Engineer: The binder covers one face of the target, built from a helix, a strand and some nearby loops. The target is the Thioredoxin-like fold domain-containing protein from unclassified Paracoccaceae, and the binder is a 77-residue minibinder. These are the starting sequences.
Target: MRKLIQTTVTAVMIATAQASAAYELIMVEQQGCHYCERWKEEIGPIYPKTDVGMFAPIRMVDITNVDSTPEIAAAVVFTPTFIITDGERELTRMEGYMSEDFFWGVLEMILERETEFKATGR
Starting binder: DEYRRYKFEFYYFRAKDGNKYVLGKKEDGGKPKVIAARISSSSITPIPISELKEIIDEYKDELNYDELEEVYNKYLQ

Here is the predicted structure of the unmutated complex.
């Protein structure tokens, strides 16, 4: 009885190894940031529904809290600034938001370059 | 799956100013869209297409221009 349970647990333990790469997209924002508001209107509702958004979930950080956010490697001087992390440290950042096409295109480039992400179907 | 319909192709080049640049294009039912960015050591900064065009025009005698010629003529003219 107990040996069958241990075998099942071992198989589950192998499957959890992939969860150690918990990527995030940190959006550094501030009050009164016009382009932050545009991102929230244009991208915000869609982002969590995309393959990218499920691979690297968004986390909002106010610019006044950057110093207390250990994943952020350097000062932030633009808002919005989007920081890709592996859950522990910053991999790269995208400074600014010009358009939806820019956001999706550059983010796809970063994820393909810095992570194991593949732009596949859902 | 709307994100995948707009997947970009990327063309990279290095300019003599020491920066790397990227031109991203996507095909959307025959209506091309283009984006441009400057790539520094740890960040990517959006730039206007007109700025990228000026950079390419200044450095087009470099070897990277052959790879960009078709895209430049189609999207940056």
């Amino acid at each position: 009885m107990r040996k069958l349970i241990q075998t099942t647990v071992t198989a589950v333990m192998i499957a959890t190894a992939q969860a150690s790469a918990a990527y995030e997209l940190i959006m550094v924002e501030q009050q009164g940031c016009h382009y932050c508001e545009r991102w929230k209107e244009e991208i915000g509702p869609i982002y969590p529904k995309t393959d990218v958004g499920m691979f690297a979930p968004i986390r909002m950080v106010d610019i006044t809290n950057v110093d207390s956010t250990p994943e952020i490697a350097a000062a932030v001087v633009f808002t919005p600034t989007f920081i890709i992390t592996d859950g522990e440290r910053e991999l790269t950042r995208m400074e600014g938001y010009m358009s939806e096409d820019f956001f999706w295109g550059v983010l796809e480039m970063i994820l393909e370059r810095e992570t194991e992400f593949k732009a596949t179907g859902r | 799956d709307e994100y995948r319909r707009y997947k970009f192709e990327f063309y990279y080049f290095r300019a003599k100013d020491g920066n790397k640049y990227v031109l991203g294009k996507k095909e959307d039912g025959g209506k091309p869209k283009v984006i441009a960015a400057r790539i520094s050591s740890s960040s990517i900064t959006p730039i206007p297409i007109s700025e990228l065009k000026e950079i390419i025009d200044e450095y087009k005698d470099e070897l990277n221009y052959d790879e960009l010629e078709e895209v430049y003529n189609k999207y940056l003219q």
What does that surface offer?

Analyst: Mostly nonpolar ground edged with charge. The target's helix presents Phe102, Trp104, Gly105, Val106, Met109 and Ile110, with Asp101, Glu108 and Arg113 among them. Its strand, Leu91 to Glu95, has backbone free to pair. Structures and binding changes alike come from a prediction model, and nothing has been tested in the lab.

In the starting design, the binder's first strand lays Phe8, Phe10 and Tyr12 along the target's helix. Binder Ile44 pairs backbone to backbone with target Arg93 and Glu95, while its side chain meets Val106, Met109 and Ile110. Binder Pro46 covers Met98 and Phe102. Binder Lys26 and Lys33 form salt bridges with target Asp101, and binder Asp1 sits near target Asp51, a like charge.

Engineer: The first mutant is Y12F + S42N + S43T. It trims a hydroxyl on the first strand and alters two neighbours at the start of the fourth.

Analyst: Predicted affinity rises, so this becomes the best design so far. Tyr12 touches target Met109; Phe12 touches Met109 and Arg113. Ser42 bonds through its backbone to Thr92, whereas Asn42 pairs backbone to backbone with Arg93. Thr43 stays against Arg93 and Glu95, as Ser43 did. A less polar ring probably suits Met109, but the three replacements arrive together and none can be credited alone.

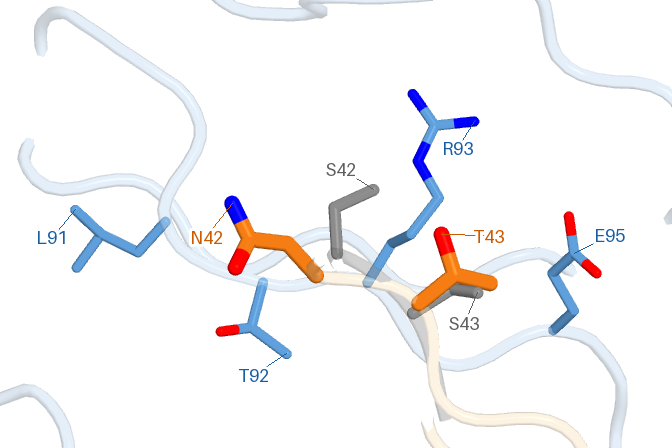
Close-up of S42N and S43T, with the old side chains gray, the new ones orange, and target residues Leu91, Thr92, Arg93 and Glu95 blue. These views use one predicted model apiece and draw its polar contacts as dashes; the text follows the consensus of the predictions, so the two can differ.

Engineer: Next is F8Y + P32L + T43S. That adds a hydroxyl on the first strand, swaps a loop proline for leucine, and returns position 43 to serine.

Analyst: This mutant is expected to reduce affinity, and the best design so far stays. Before the change, Phe8 lies against target Asp101 and Gly105, Thr43 against Arg93 and Glu95, and Pro32 has no steady contact. The mutant's placement on the target is too uncertain to read new contacts. A polar hydroxyl on Phe8's ring may fit this spot poorly, though the blame could lie with any of the three.

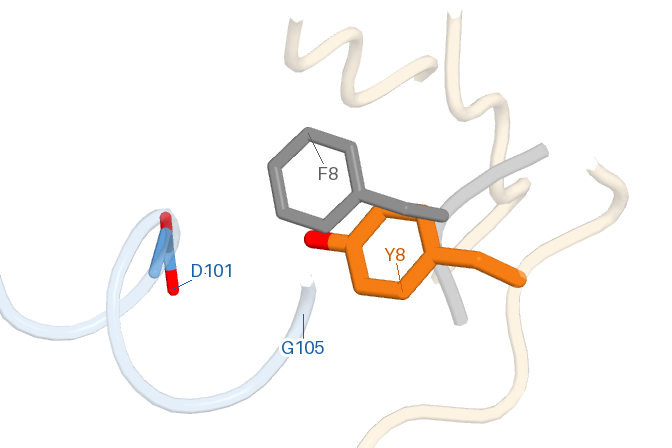
Close-up of F8Y, with target residues Asp101 and Gly105.

Engineer: Now K7D + F10Y + I39L: a charge reversal in the loop before the first strand, a hydroxyl in the middle of that strand, and a reshaped side chain on the third.

Analyst: Computed binding goes down, and the mutant is not kept. Phe10 rests on target Gly105 and Met109, Ile39 only grazes Arg113, and Lys7 has no lasting partner. The model offers no dependable pose for the mutant. Making the ring at position 10 more polar is a plausible cost beside Met109, but the replacements aren't separated.

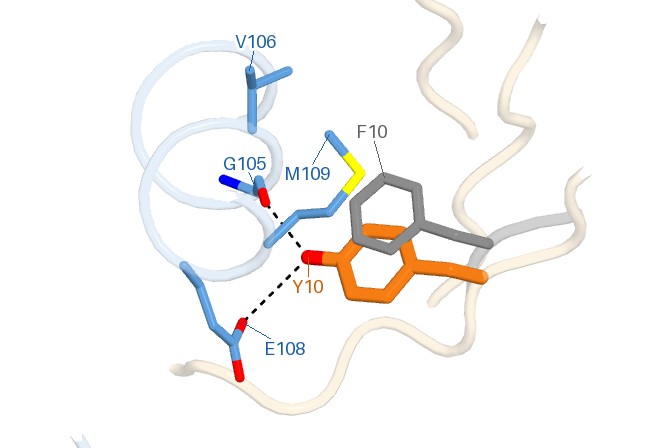
Close-up of F10Y, with target residues Gly105, Val106, Glu108 and Met109.

Engineer: What about T43S + L76I, one replacement on the fourth strand and one in the binder's second helix?

Analyst: Predicted affinity falls, so threonine stays at 43. Here the pose is readable. Thr43 lies against target Arg93 and Glu95; Ser43 keeps Arg93 and has a hydrogen bond to Glu95 instead of packing there. Position 76 has no steady target contact before or after. The lost methyl group of threonine may matter, although L76I could also act through the binder's own fold.

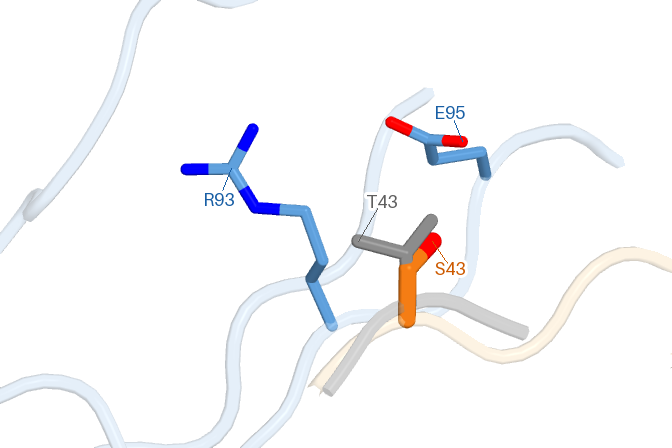
Close-up of T43S, with target residues Arg93 and Glu95.

Engineer: The next mutant is F10H + P46V. It puts a more polar ring on the first strand and replaces a proline on the fourth.

Analyst: It is expected to hurt binding badly, and the best design so far is unchanged. Phe10 covers target Gly105 and Met109, and Pro46 covers Met98 and Phe102, so both replacements strike nonpolar contacts. No reliable arrangement is predicted for the mutant. Histidine is more polar than phenylalanine, a likely handicap next to Met109; how much P46V adds is unknown.

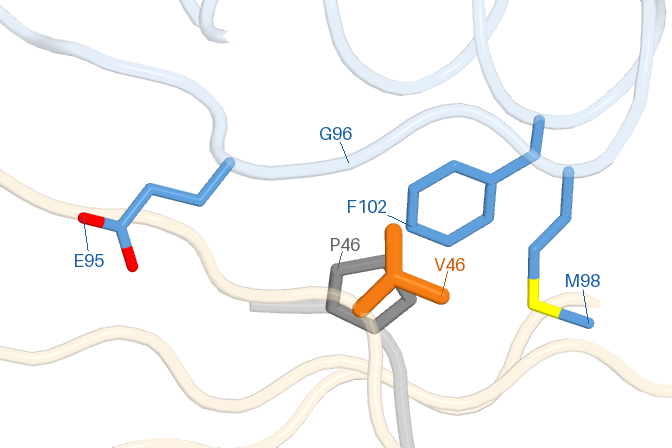
Close-up of P46V, with target residues Glu95, Gly96, Met98 and Phe102.

Engineer: Then D1Y + A36K + I44Q: an aromatic ring for an acid at the first residue, a long charged chain on the third strand, and a polar chain on the fourth.

Analyst: Computed binding drops sharply, and the mutant is set aside. Ile44 is a central contact: its side chain meets target Thr92, Val106 and Ile110, and its backbone pairs with Arg93 and Glu95. Ala36 lightly touches Phe102, and Asp1 lies near the like-charged Asp51. The mutant's own contacts can't be trusted. Polar glutamine is probably a poor match for Val106 and Ile110, but the other two changes may share the loss.

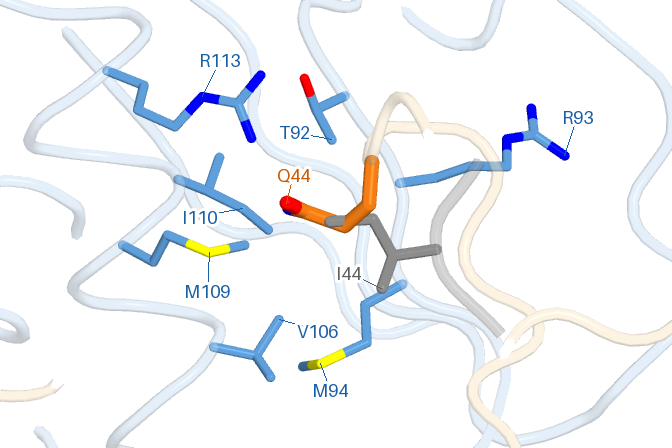
Close-up of I44Q, the mutant laid onto the earlier design's pose, with target residues Thr92, Arg93, Met94, Val106, Met109, Ile110 and Arg113.

Engineer: Y3L + N42L comes next, placing leucine in two binder loops.

Analyst: This one is expected to reduce affinity, so both original residues remain. Tyr3 sits against target Thr50, and Asn42 pairs through its backbone with Arg93. With leucine at both sites, the predicted complex is too unsure to interpret. Losing the aromatic ring at position 3 may weaken the contact with Thr50, but nothing here tells the effects of the two replacements apart.

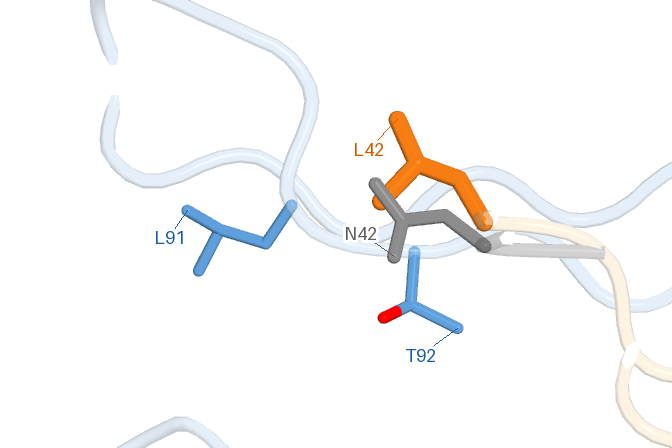
Close-up of N42L, with target residues Leu91 and Thr92.

Engineer: Now K33D + S41D, which adds acids in two loops and reverses a charge at position 33.

Analyst: Predicted affinity rises, and this mutant becomes the best design so far. Yet Lys33 gives up its salt bridge with target Asp101, and neither new aspartate has a steady target contact. The visible gain is elsewhere: binder Arg5 now forms salt bridges with target Asp51 and Glu108 and lies on Trp104. Opposite charges make that a favorable set of contacts, but how the replacements bring it about is not explained.

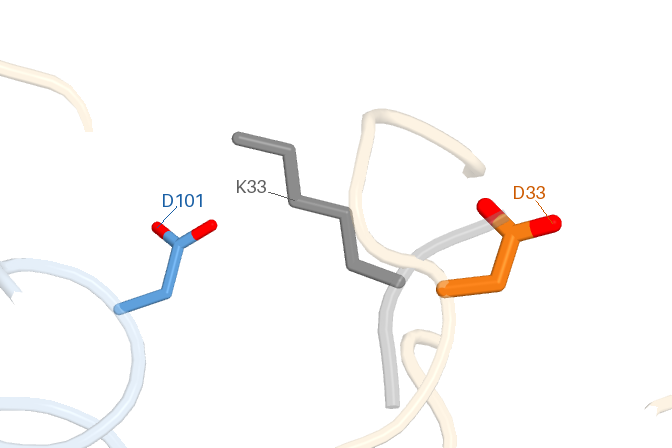
Close-up of K33D, with target residue Asp101.

Engineer: On that background, consider K26R + V34L + Y65E: one positive residue for another on the second strand, a longer nonpolar chain on the third, and an acid in the second helix.

Analyst: Computed binding goes down, and the mutant isn't carried forward. Arg26 keeps the salt bridge to target Asp101 but loses the packing Lys26 had there. Positions 34 and 65 lack steady target contacts. Elsewhere, Tyr3 leaves Ile46 and Trp104, Arg5 loses its bridge to Asp51, and Asp33 comes near the like-charged Asp101. Tyr6 does gain Trp104. The weaker contacts of Tyr3 and Arg5 fit the decline, without showing which replacement causes them.

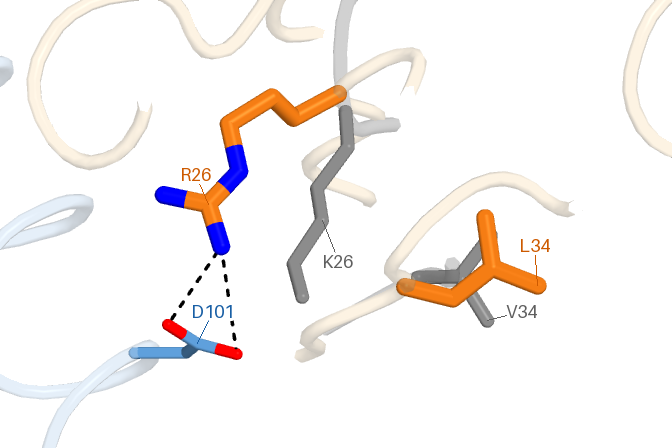
Close-up of K26R and V34L, with target residue Asp101.

Engineer: K7F + A36Q trades a charge for a ring in the loop before the first strand, and a small side chain for a larger polar one on the third.

Analyst: It is expected to hurt affinity severely, so Lys7 and Ala36 stay. Lys7 lies along target Arg122, and Ala36 just meets Phe102. The mutant has no pose worth reading in detail. A bulkier, polar glutamine may be unwelcome near Phe102, but K7F could equally be responsible.

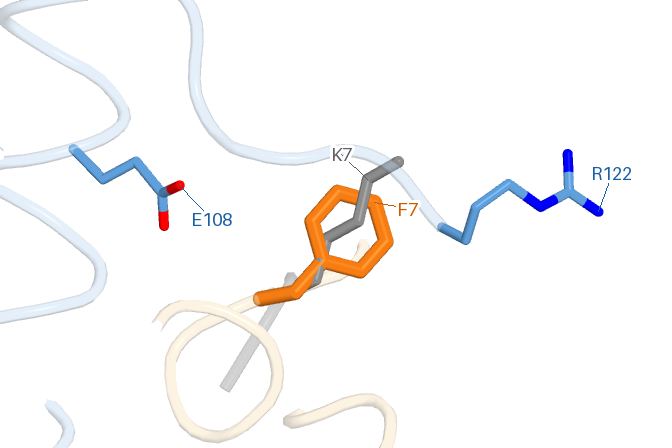
Close-up of K7F, with target residues Glu108 and Arg122.

Engineer: Next, Y6P + F12Q + K26R: proline in the loop, a polar chain on the first strand, and arginine on the second.

Analyst: Predicted affinity falls, and the best design so far holds. Phe12 touches target Met109 and Arg113, while Gln12 has only a faint contact with Arg113. Pro6 sits on Trp104 where Tyr6 met Asp101, and Arg26 keeps its salt bridge to Asp101 without the packing. Binder Glu2 gains a side-chain hydrogen bond to the backbone of Asp51, but Tyr3 leaves Trp104. Losing a nonpolar ring from Met109 is a likely cost, one of several possible.

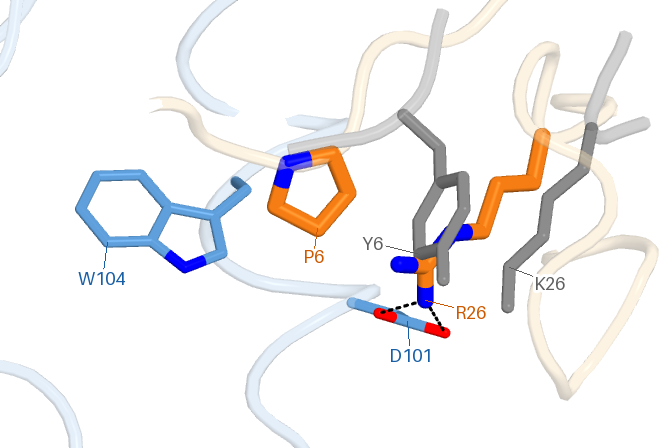
Close-up of Y6P and K26R, with target residues Asp101 and Trp104.

Engineer: R5P comes alone, replacing a charged loop residue with proline.

Analyst: It is expected to reduce affinity, and since nothing else changes, the loss belongs to this replacement. Arg5 bridges target Asp51 and Glu108 and lies against Trp104 and Arg122. Pro5 retains only Trp104, and binder Tyr3 drops its contact with Thr50. Proline has no charge to offer the two acids, which probably accounts for much of the fall. Arg5 stays.

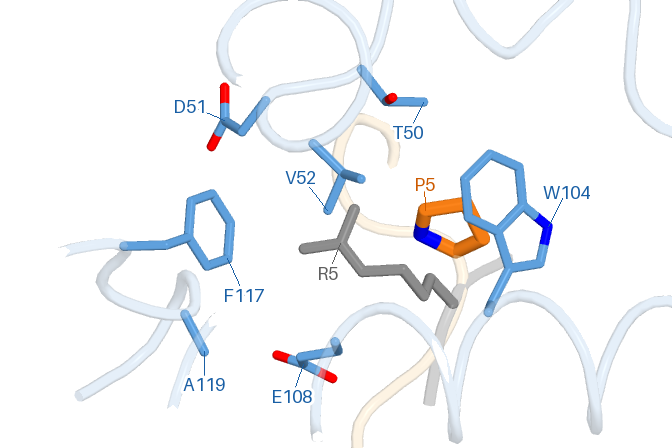
Close-up of R5P, with target residues including Asp51, Trp104 and Glu108.

Engineer: A37G, another single replacement, removes a methyl group from the third strand.

Analyst: Computed binding goes up, making this the best design so far. Ala37 rests on target Phe102, and Gly37 scarcely reaches it. Nearby, Phe10 gains Val106 and Ile35 gains Asp101, while Tyr6 loses Asp101 and Asp33 moves near that same like charge. The smaller residue may let its neighbours settle better, though the contacts only hint at this.

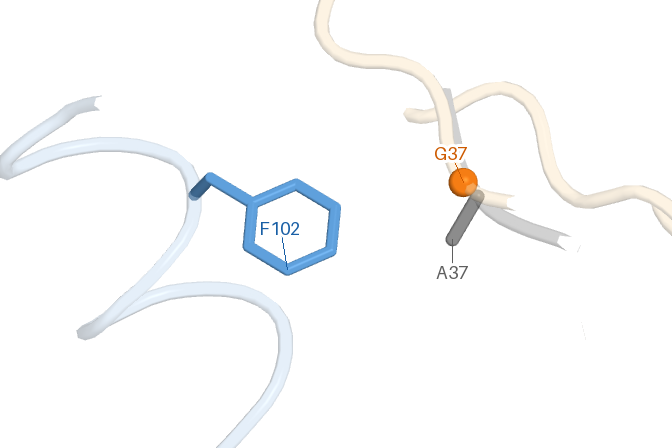
Close-up of A37G, with target residue Phe102.

Engineer: With glycine in place, what does R5P + K26R do?

Analyst: Predicted affinity falls steeply, and neither replacement is kept. Pro5 again holds Trp104 but loses the bridges to target Asp51 and Glu108. Arg26 preserves the salt bridge to Asp101, and binder Arg4 finds Arg122. The missing charge at position 5 is the likelier cause, in line with R5P alone on the earlier background.

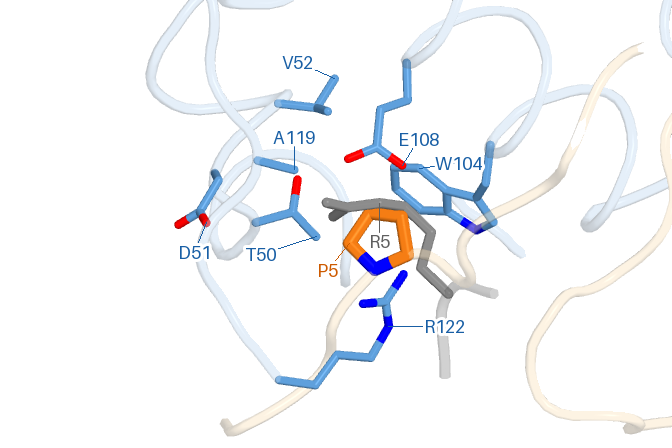
Close-up of R5P, with target residues including Asp51, Trp104, Glu108 and Arg122.

Engineer: K26R + Y59H + Y65N keeps a positive charge on the second strand and changes a tyrosine in each binder helix.

Analyst: Computed binding stays about level, so the best design so far is retained. Arg26 loses its steady contact with target Asp101, and positions 59 and 65 have none before or after. Meanwhile, binder Lys7 gains salt bridges with Glu108 and Glu112, and Asp33 is no longer close to Asp101. Those new opposite-charge pairs may offset the lost one.

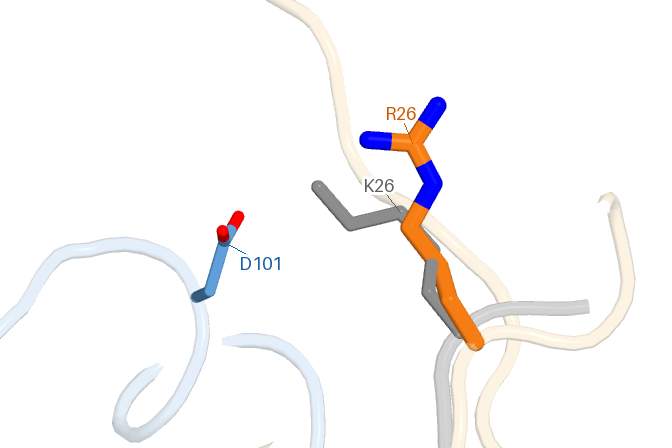
Close-up of K26R, with target residue Asp101.

Engineer: Then R5P + K26R + D66E, where the added replacement lengthens an acid in the second helix.

Analyst: This mutant is expected to hurt affinity greatly and goes no further. Pro5 keeps Trp104 but not the salt bridges, Arg26 has no steady partner, and position 66 never touches the target reliably. Tyr3 also leaves Trp104, and Lys7 leaves Arg122. Lost charge pairing at position 5 again fits the fall, though the replacements come as a group.

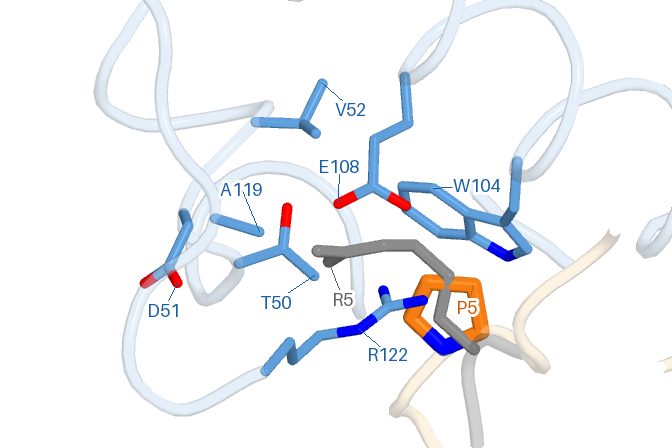
Close-up of R5P, with target residues including Asp51, Trp104, Glu108 and Arg122.

Engineer: E9V + D33K + T43S removes an acid from the first strand, restores lysine at 33 and restores serine at 43.

Analyst: Predicted affinity goes down, so Glu9, Asp33 and Thr43 remain. Lys33 recovers the salt bridge to target Asp101, and Ser43 still lies against Arg93 and Glu95. Against that, Tyr3 loses Ile46, Arg5 loses Trp104 and Ile44 loses Thr92. These scattered losses may outweigh the regained bridge, but the contacts don't single out a culprit.

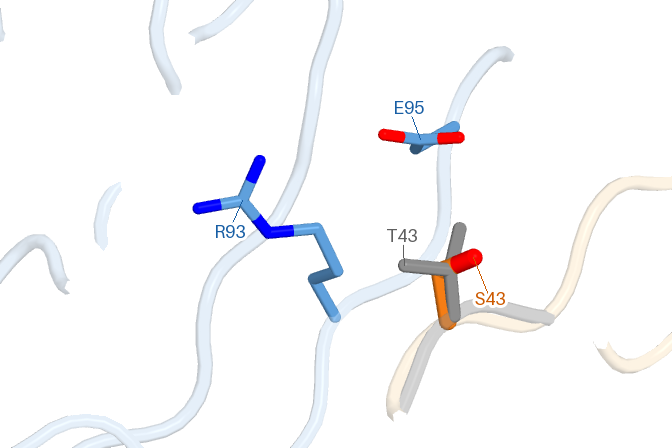
Close-up of T43S, with target residues Arg93 and Glu95.

Engineer: How does R5P fare by itself on the design with Gly37?

Analyst: It is expected to reduce affinity by a large margin, and Arg5 is kept. Pro5 has just a slight contact with target Arg122, with both salt bridges and the Trp104 contact gone. Arg4 moves onto Trp104, while Tyr3 leaves it and Lys7 leaves Arg122. The absent positive charge is again the simplest explanation, this time with no other replacement to confuse it.

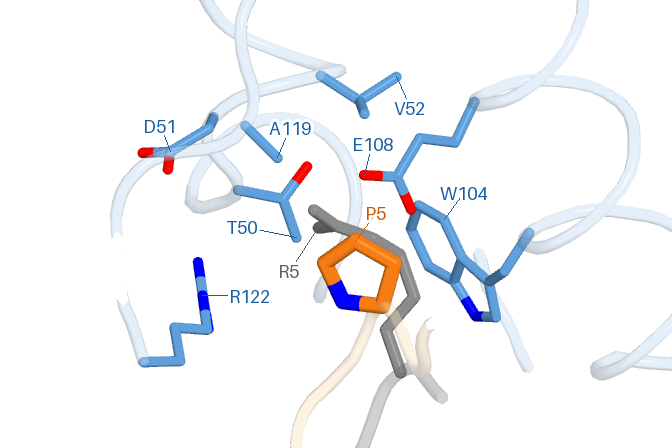
Close-up of R5P, with target residues including Asp51, Trp104, Glu108 and Arg122.

Engineer: L63I is a single swap between nonpolar isomers in a binder loop.

Analyst: Predicted affinity rises, and the mutant becomes the best design so far. Neither Leu63 nor Ile63 has a steady target contact. The one listed change is that binder Asp33 no longer sits near the like-charged Asp101. That could help a little, but the contacts don't really explain the gain.

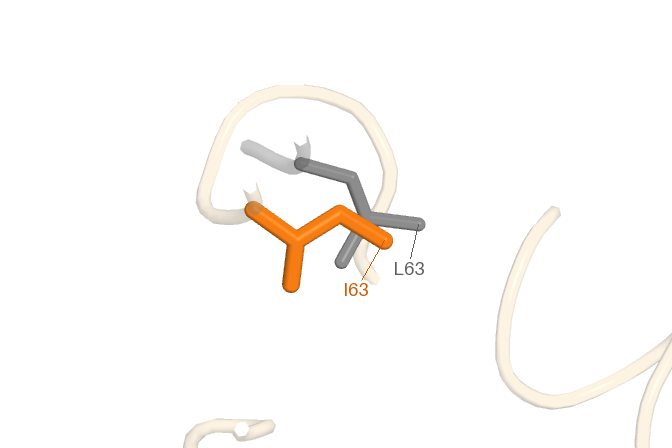
Close-up of L63I, with no target residue near enough to be drawn.

Engineer: Which design stands at the end?

Analyst: The one with L63I. It carries Y12F, K33D, S41D, S42N, S43T, A37G and L63I, and its computed binding is far stronger than the start's.
Final binder: DEYRRYKFEFYFFRAKDGNKYVLGKKEDGGKPDVIAGRISDNTITPIPISELKEIIDEYKDEINYDELEEVYNKYLQ

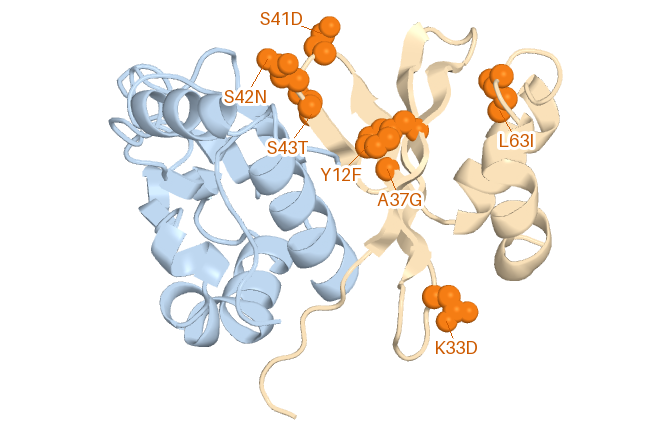
The whole final complex, with the target pale blue, the binder pale orange, and the side chains that differ from the start shown as orange spheres.

Engineer: So what does this target want from a binder?

Analyst: The predictions favor a nonpolar core with charge placed at its edge. Along the target's helix, they favor phenylalanine at binder positions 8, 10 and 12. More polar side chains there always came with a predicted loss, though never alone. Ile44 and Pro46 cover Val106, Ile110, Met98 and Phe102, and replacing either, in company, went with a large predicted loss.

The firmest lesson is Arg5. Its positive charge faces target Asp51 and Glu108, and proline there lowers predicted affinity even as the only replacement. Lys26 also answers an acid, Asp101, but arginine left computed binding level in one combination, so the exact residue may matter less.

Small side chains are favored on the third strand near Phe102: glycine at 37 raises predicted affinity by itself, while lysine or glutamine at 36 appeared only in mutants predicted to fare much worse. Threonine at 43 is favored over serine, and asparagine at 42 over leucine, both with the doubt that comes from grouped replacements.

Avoid polar chains facing Met109, Val106 and Ile110, and avoid losing the charge at position 5. Don't judge by one salt bridge, either: Lys33 has one with Asp101, yet the predictions favor Asp33, always alongside other replacements. And Ile63 shows that a residue away from the interface can shift the prediction for reasons the contacts leave open.